Q: A valine lies exposed on a helix of bacterial inositol-1-monophosphatase, a greasy spot about a turn from a pair of arginines. This enzyme is the target for a 74-residue minibinder.

The target sequence is: MGGALLSEVLEFAEDLARRAGVLIAQARADRALDLSYKEGTELLTSADLQADQLIRSEIEKTFPDHYILSEESSPHLTDSAQLRGPLWVIDPIDGTVNYAYNQQQVAVSIAFAEGGQVQVGVVHCPFVGETFTARRDAGAWLNDHAIRTSECSELSRALIGTGFPYAAEGRVALVDRLRRVLGHCRDIRRVGSAAIDLCWVAMGRLDGFYEALKPWDLAAAALIAREAGARVGHLQPVEGELPEELYGRDLVAAAPGIYEQLVALLR

The starting binder is: GAEREREERRREMQAKLTPEQKELVAQHSINQLRLQYGPDVTDKQIDKQLRYARDFLNPEEREALRKRARKLRE

Structure prediction before any mutation:
């Protein structure tokens, strides 16, 4: 897909993310949220479903032959051909607990991938007026300003983001990693939205980040971080049918100057 | 056509919102412009933000919101 076509895809994705932002902001302020749970204890709101439907319906109307990987409506897409075809990867509300608790760190995440590579990413944070965007090979932006990752080169001075998804690994490994990070960096941050964490690495608000993630948590934001000059990788070899750029079981992202130090610490 | 159908759906959604819900959309739009641009906001930036609210606010309501948004410059 050429540069001019990708700019149109980016404009479409940004328009959708911002429209979904209006929807979820109005829904929360209206206090019309219906709470429920999916897959055990994971929180779900009526706004998640409404935003998913808005985004999905516009994609299906505009690109009827494209595939959609969505936290709320198609979270189990495992067909290798579909995962490597024209694919939209969406999280209508990243940070649903933050959203339900009336906190600001909430994002709408929309990515477009083709051939297993993410081509366009948008992360829109409606409660703070921040929209992160990237096209492959065209750099990363916050609103109208180009962004670059941190020049931090000493892990001991680095600010590191993380989250605590207990389903992916044993609790001992999570505790051990946290202990090692706290013992060797400036401090940690626990924002509550992985998409925001990755975008903060992209602009130097964080120097590094690690978490076990699903594709919709990372697809857009990891592209934004890569395009801003961050290193993005994995602690173990990528396994299974997920393309590498959608694989998040042991994701690490960081400023280039500390990436290898952080990976060594987390192994 | 497809454009006429989208306009009809917008009108249906706009008609379903209470005045309180419409005010929440308007306030969110003002907050977005304030956070992103502050007093340096341009008419083009205002018009772009109003476009994102078109599913919820009719043209008269968006024009009133435009006037409110221009006050950010004061």
């Amino acid at each position: 897909m050429g540069g001019a076509l990708l700019s149109e895809v980016l404009e479409f994705a940004e328009d959708l993310a911002r429209r979904a932002g209006v929807l979820i902001a109005q829904a929360r302020a209206d206090r019309a949220l219906d709470l429920s749970y999916k897959e055990g204890t994971e929180l779900l709101t009526s706004a998640d479903l409404q935003a998913d439907q808005l985004i999905r319906s516009e994609i299906e109307k505009t690109f009827p032959d494209h595939y959609i990987l969505s936290e709320e409506s198609s979270p189990h897409l495992t067909d290798s051909a579909q995962l490597r075809g024209p694919l939209w990867v969406i999280d209508p509300i990243d940070g649903t607990v933050n959203y339900a608790y009336n906190q600001q760190q909430v994002a709408v995440s929309i990515a477009f991938a083709e051939g297993g590579q993410v081509q366009v990413g948008v992360v829109h944070c409606p409660f703070v007026g921040e929209t992160f965007t990237a096209r492959r090979d065209a750099g990363a932006w916050l609103n109208d300003h180009a962004i670059r990752t941190s020049e931090c080169s000493e892990l001991s001075r680095a600010l590191i983001g993380t989250g605590f998804p207990y389903a992916a690994e044993g609790r001992v490994a999570l505790v051990d990693r946290l202990r090692r990070v706290l013992g060797h960096c400036r401090d940690i941050r626990r924002v509550g939205s992985a998409a925001i964490d990755l975008c903060w690495v992209a602009m130097g608000r964080l120097d590094g980040f690690y978490e076990a993630l699903k594709p919709w948590d990372l697809a857009a934001a990891a592209l934004i971080a890569r395009e801003a000059g961050a290193r993005v990788g994995h602690l173990q070899p990528v396994e299974g049918e997920l393309p590498e750029e959608l694989y998040g079981r042991d994701l690490v992202a960081a400023a280039p100057g500390i990436y290898e130090q952080l990976v060594a610490l987390l192994r | 056509g497809a454009e006429r159908e989208r306009e009809e759906r917008r009108r249906e959604m706009q008609a379903k919102l209470t005045p309180e819900q419409k005010e929440l959309v308007a306030q969110h739009s003002i907050n977005q412009l304030r956070l992103q641009y502050g007093p340096d906001v341009t008419d083009k930036q205002i018009d772009k933000q109003l476009r994102y609210a078109r599913d919820f606010l009719n043209p008269e309501e968006r024009e009133a919101l435009r006037k409110r948004a221009r006050k950010l410059r004061e």

How does the binder meet that valine?

A: The valine is target V22, and binder V25, H28 and F56 gather around it. All structures and outcomes here are computed, and none comes from a laboratory measurement. Each mutant is compared with the template, the best design so far.

Q: What does Q32->M, in the binder's second helix, do?

A: It gives a poorer predicted binder. Q32 hydrogen bonds to the backbone of target P126. Methionine has similar reach but no amide to donate that bond, which may be why the mutant has no reliably modelled position on the target.

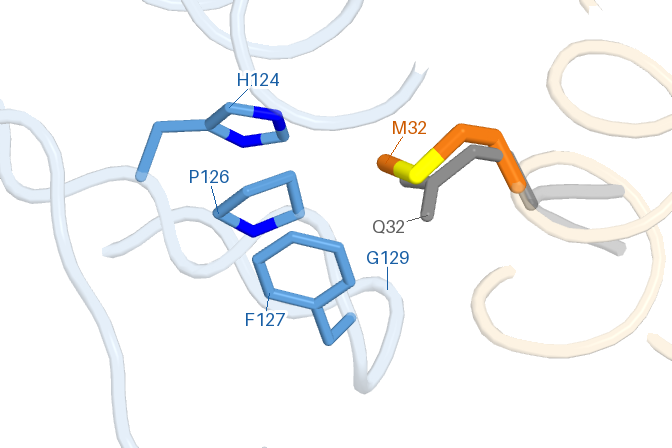
Q32->M is overlaid on the earlier pose near target H124, P126 and F127, with the old side chain gray, the new one orange and target residues blue. In every panel, a dashed line is a polar contact in that particular model; the description keeps to bonds found in a majority of the models.

Q: And R10->H, in the first helix?

A: This mutant is a poorer predicted binder. R10 has no consistent contact with the target, yet with histidine the placement of the binder becomes uncertain. The contacts do not explain this.

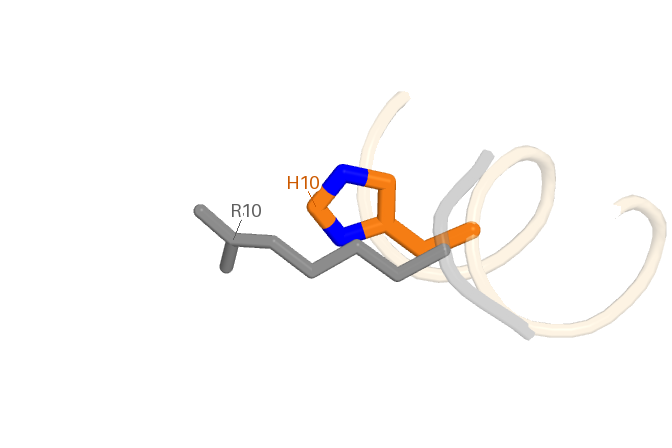
R10->H is overlaid on the earlier pose, with no target residue near enough to draw.

Q: How does Q32->N fare?

A: A poorer predicted binder results, without a dependable pose. Asparagine keeps the amide but is a carbon shorter, so it may fall short of the P126 backbone. Taken with the methionine mutant, this suggests that the starting design needs both glutamine's length and its polar tip.

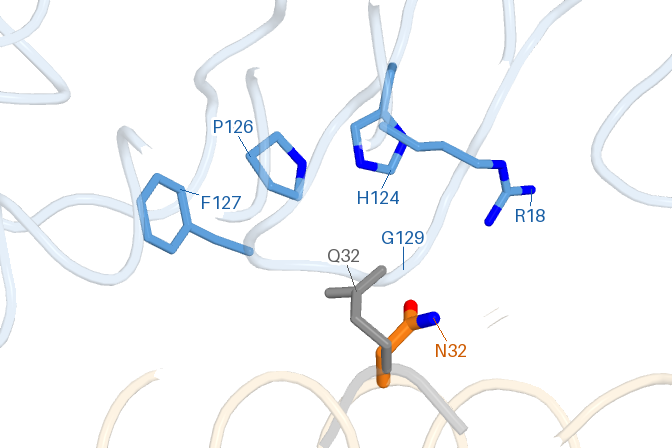
Q32->N is overlaid on the earlier pose near target R18, H124 and P126.

Q: What about Y52->F, in the third helix?

A: That makes a poorer predicted binder. Y52 rests against target D15 and R18. Phenylalanine keeps the ring and drops the hydroxyl, which plausibly suits such charged neighbors. The mutant's pose is too uncertain to show what replaces those contacts.

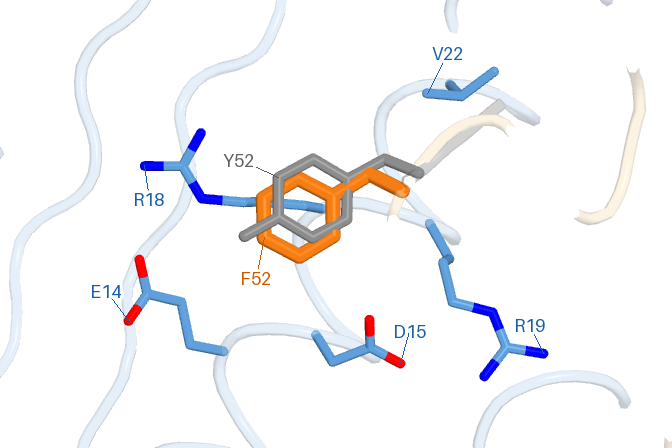
Y52->F is shown with target D15, R18 and R19.

Q: What happens with F56->Y, in the loop after that helix?

A: The outcome is a poorer predicted binder. F56 lies against target V22 and L23, both nonpolar. A hydroxyl could crowd this patch or be stranded from water, and no trustworthy pose emerges for the tyrosine.

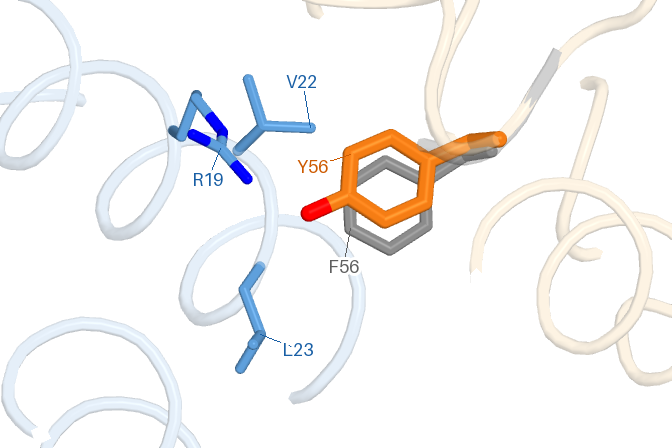
F56->Y is overlaid on the earlier pose beside target R19, V22 and L23.

Q: And L17->M, in the loop between the first two helices?

A: It is a far better predicted binder and becomes the template. L17 has no regular partner, whereas M17 settles against target Q26, probably because its longer, unbranched chain can reach. Elsewhere, binder Q21 also comes against Q26, binder E5 meets target K61, and binder R6 hydrogen bonds to target T62, while binder Q36 leaves target G129. The gain may therefore reflect a wider adjustment of the fit.

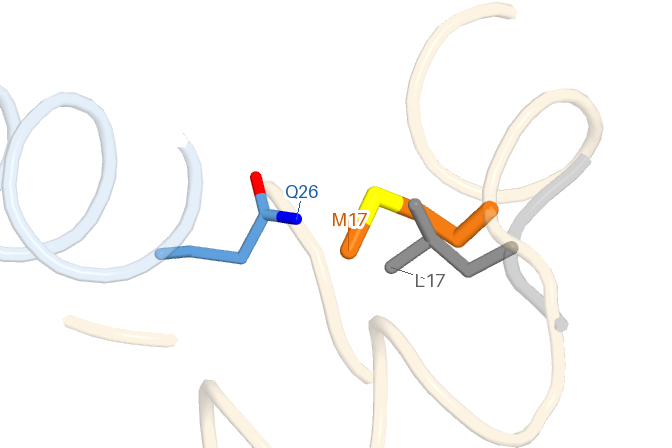
L17->M is shown with target Q26.

Q: What does E20->K, in the second helix, do to this template?

A: The mutation yields a better predicted binder. E20 makes no lasting contact, but K20 forms salt bridges with target D30 and D34 and lies along L33. Reversing the charge appears to suit this acidic patch, and lysine's hydrocarbon stem can cover the leucine. The template now carries both M17 and K20.

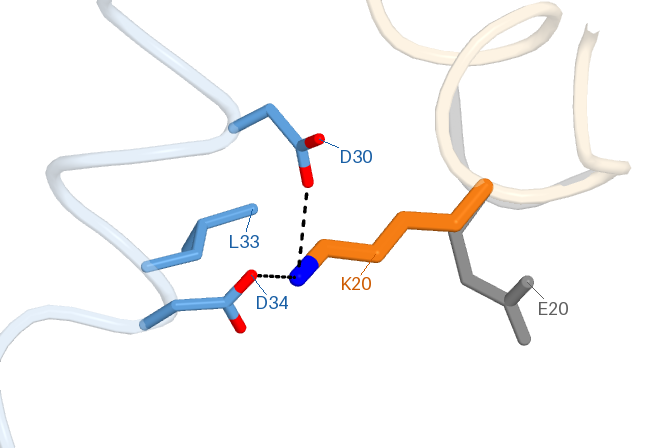
E20->K is shown with target D30, L33 and D34.

Q: How about Y37->R, farther along that helix?

A: This is a much poorer predicted binder. Y37 only grazes target D144. Arginine might seem a natural partner for an aspartate, but the mutant has no convincing pose. So slight a contact does not account for the loss, though the ring may help support the binder's own fold.

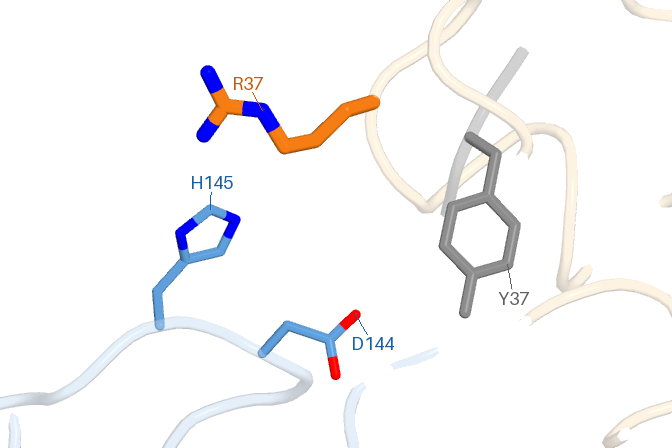
Y37->R is shown with target D144 and H145.

Q: What comes of R54->K, in the third helix?

A: A far poorer predicted binder. R54 forms a salt bridge with target D15 and leans on target R19 despite their like charges. K54 keeps the charge but holds neither contact. Arginine's longer reach and flat guanidinium group, which can stack against another arginine, are the likely difference.

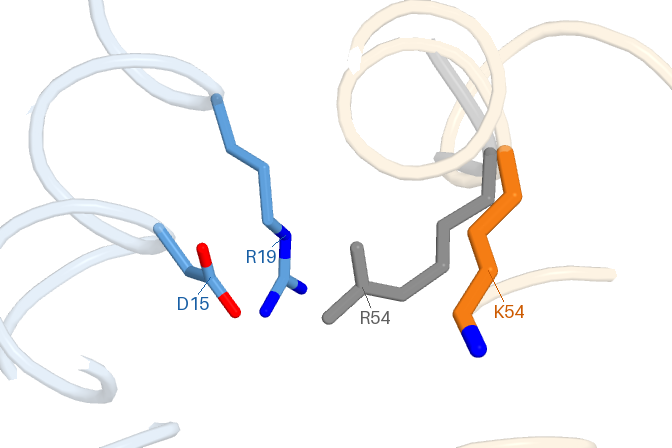
R54->K is shown with target D15 and R19.

Q: And D55->E, the loop residue next to it?

A: The mutant ranks as a much poorer predicted binder. Like D55, E55 forms a salt bridge with target R19, and it adds contact with target L54. However, binder K20 loses its bridge to target D30. The extra carbon may shift the binder, keeping the local pair at the expense of a distant one.

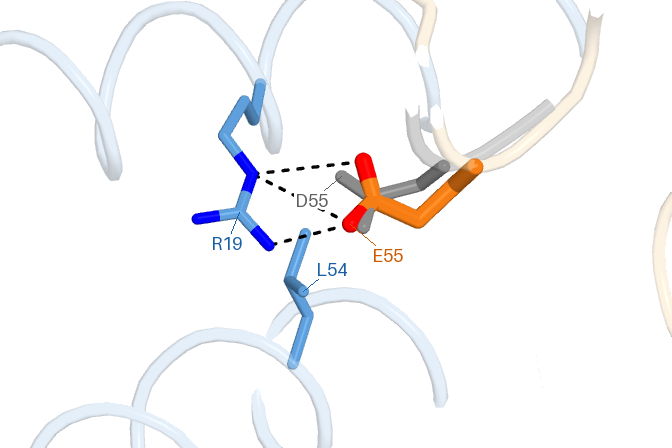
D55->E is shown with target R19 and L54.

Q: What is the effect of H28->Q, in the middle of the second helix?

A: It produces a far poorer predicted binder. The H28 ring fits against target V22, A25 and P126. Q28 keeps A25 and hydrogen bonds to the P126 backbone, but gives up V22. Binder R51 gains a salt bridge with target D15, while binder K20 loses its bridge to D34. The ring's fit to this nonpolar surface seems to be worth more than the new polar contacts.

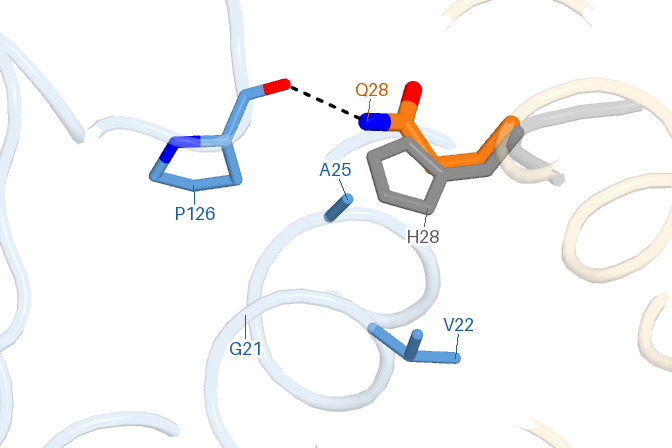
H28->Q is shown with target V22, A25 and P126.

Q: What does F56->Y do with M17 and K20 in place?

A: Against this template it is a much poorer predicted binder. Phenylalanine's contact with target V22 and L23 again gives way to an unresolved pose. Seeing this in both backgrounds strengthens the inference that the patch has no place for a hydroxyl.

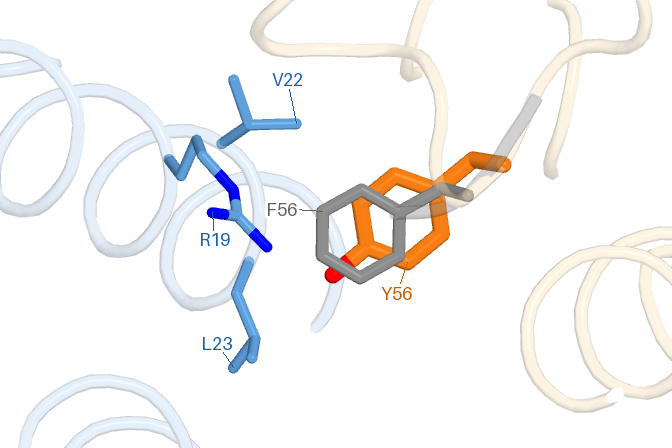
F56->Y is shown with target R19, V22 and L23.

Q: And Q36->L, in the second helix?

A: Here the result is a far poorer predicted binder. Q36 sits against target N143, whereas leucine only brushes N143 and G129. Binder R51 picks up a salt bridge with target D15, which does not compensate. A shorter, branched, nonpolar side chain probably fits this polar loop less well.

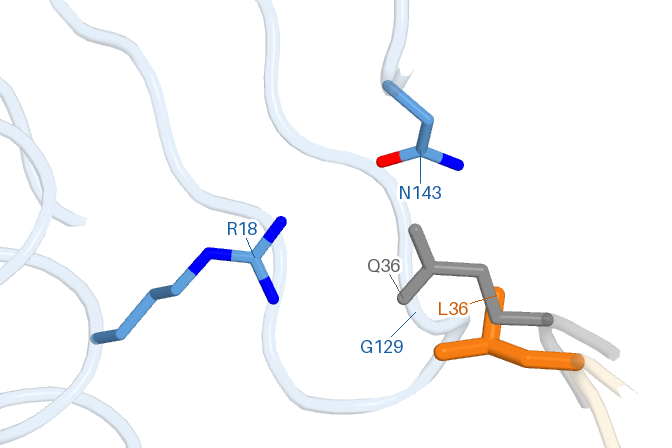
Q36->L is shown with target G129, N143 and R18.

Q: How does R6->K, in the first helix, turn out?

A: It leaves a much poorer predicted binder. R6 lies along target E58 and K61, forms a salt bridge with E58 and hydrogen bonds to T62. K6 keeps only the bond to T62. Lysine's small tip apparently cannot span the partners that arginine's broad head engages together.

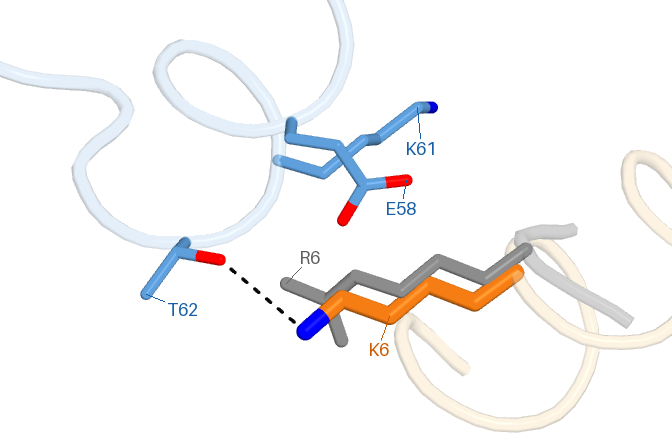
R6->K is shown with target E58, K61 and T62.

Q: Which design is best overall?

A: The template carrying L17->M and E20->K. It is a far better predicted binder than the start, and its interface is modelled with confidence.

Its sequence is: GAEREREERRREMQAKMTPKQKELVAQHSINQLRLQYGPDVTDKQIDKQLRYARDFLNPEEREALRKRARKLRE

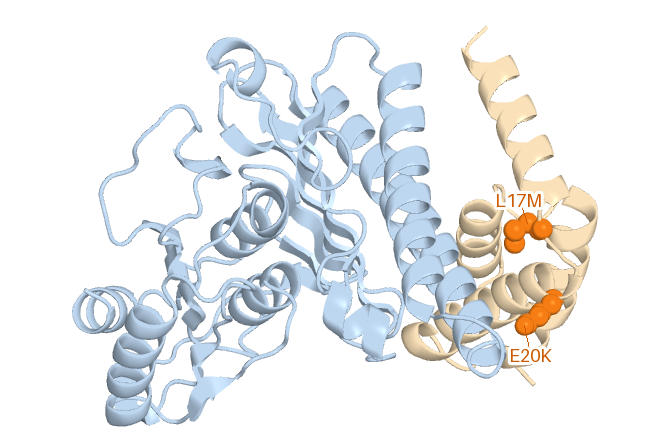
The final complex shows the target in pale blue and the binder in pale orange, with the side chains changed from the start as orange spheres.

Q: What does this target want from a binder?

A: The predictions favor a close-fitting center, with the rings of binder H28 and F56 covering target V22 and the nearby A25, P126 and L23. Binder L24 and V25 extend that cover, though neither is varied here. To one side, they favor methionine at binder position 17 against target Q26, and lysine at 20 against target D30, L33 and D34.

Around target D15, R18 and R19, the preferred binder residues are tyrosine at 52, arginine at 54 and aspartate at 55. Arginine at 6 suits target E58, K61 and T62, and glutamine at 36 suits target N143. Binder Q32 is preferred in the starting design, although its backbone hydrogen bond is not among the final contacts. Binder R10 and Y37 also seem worth keeping, for reasons the contacts leave unclear.

The predictions argue against adding a hydroxyl at binder position 56, removing it at 52, or replacing the ring at 28 with an amide. They also discourage lysine for arginine at 6 or 54, and glutamate for aspartate at 55. At these charged positions, reach and shape appear to matter along with the charge.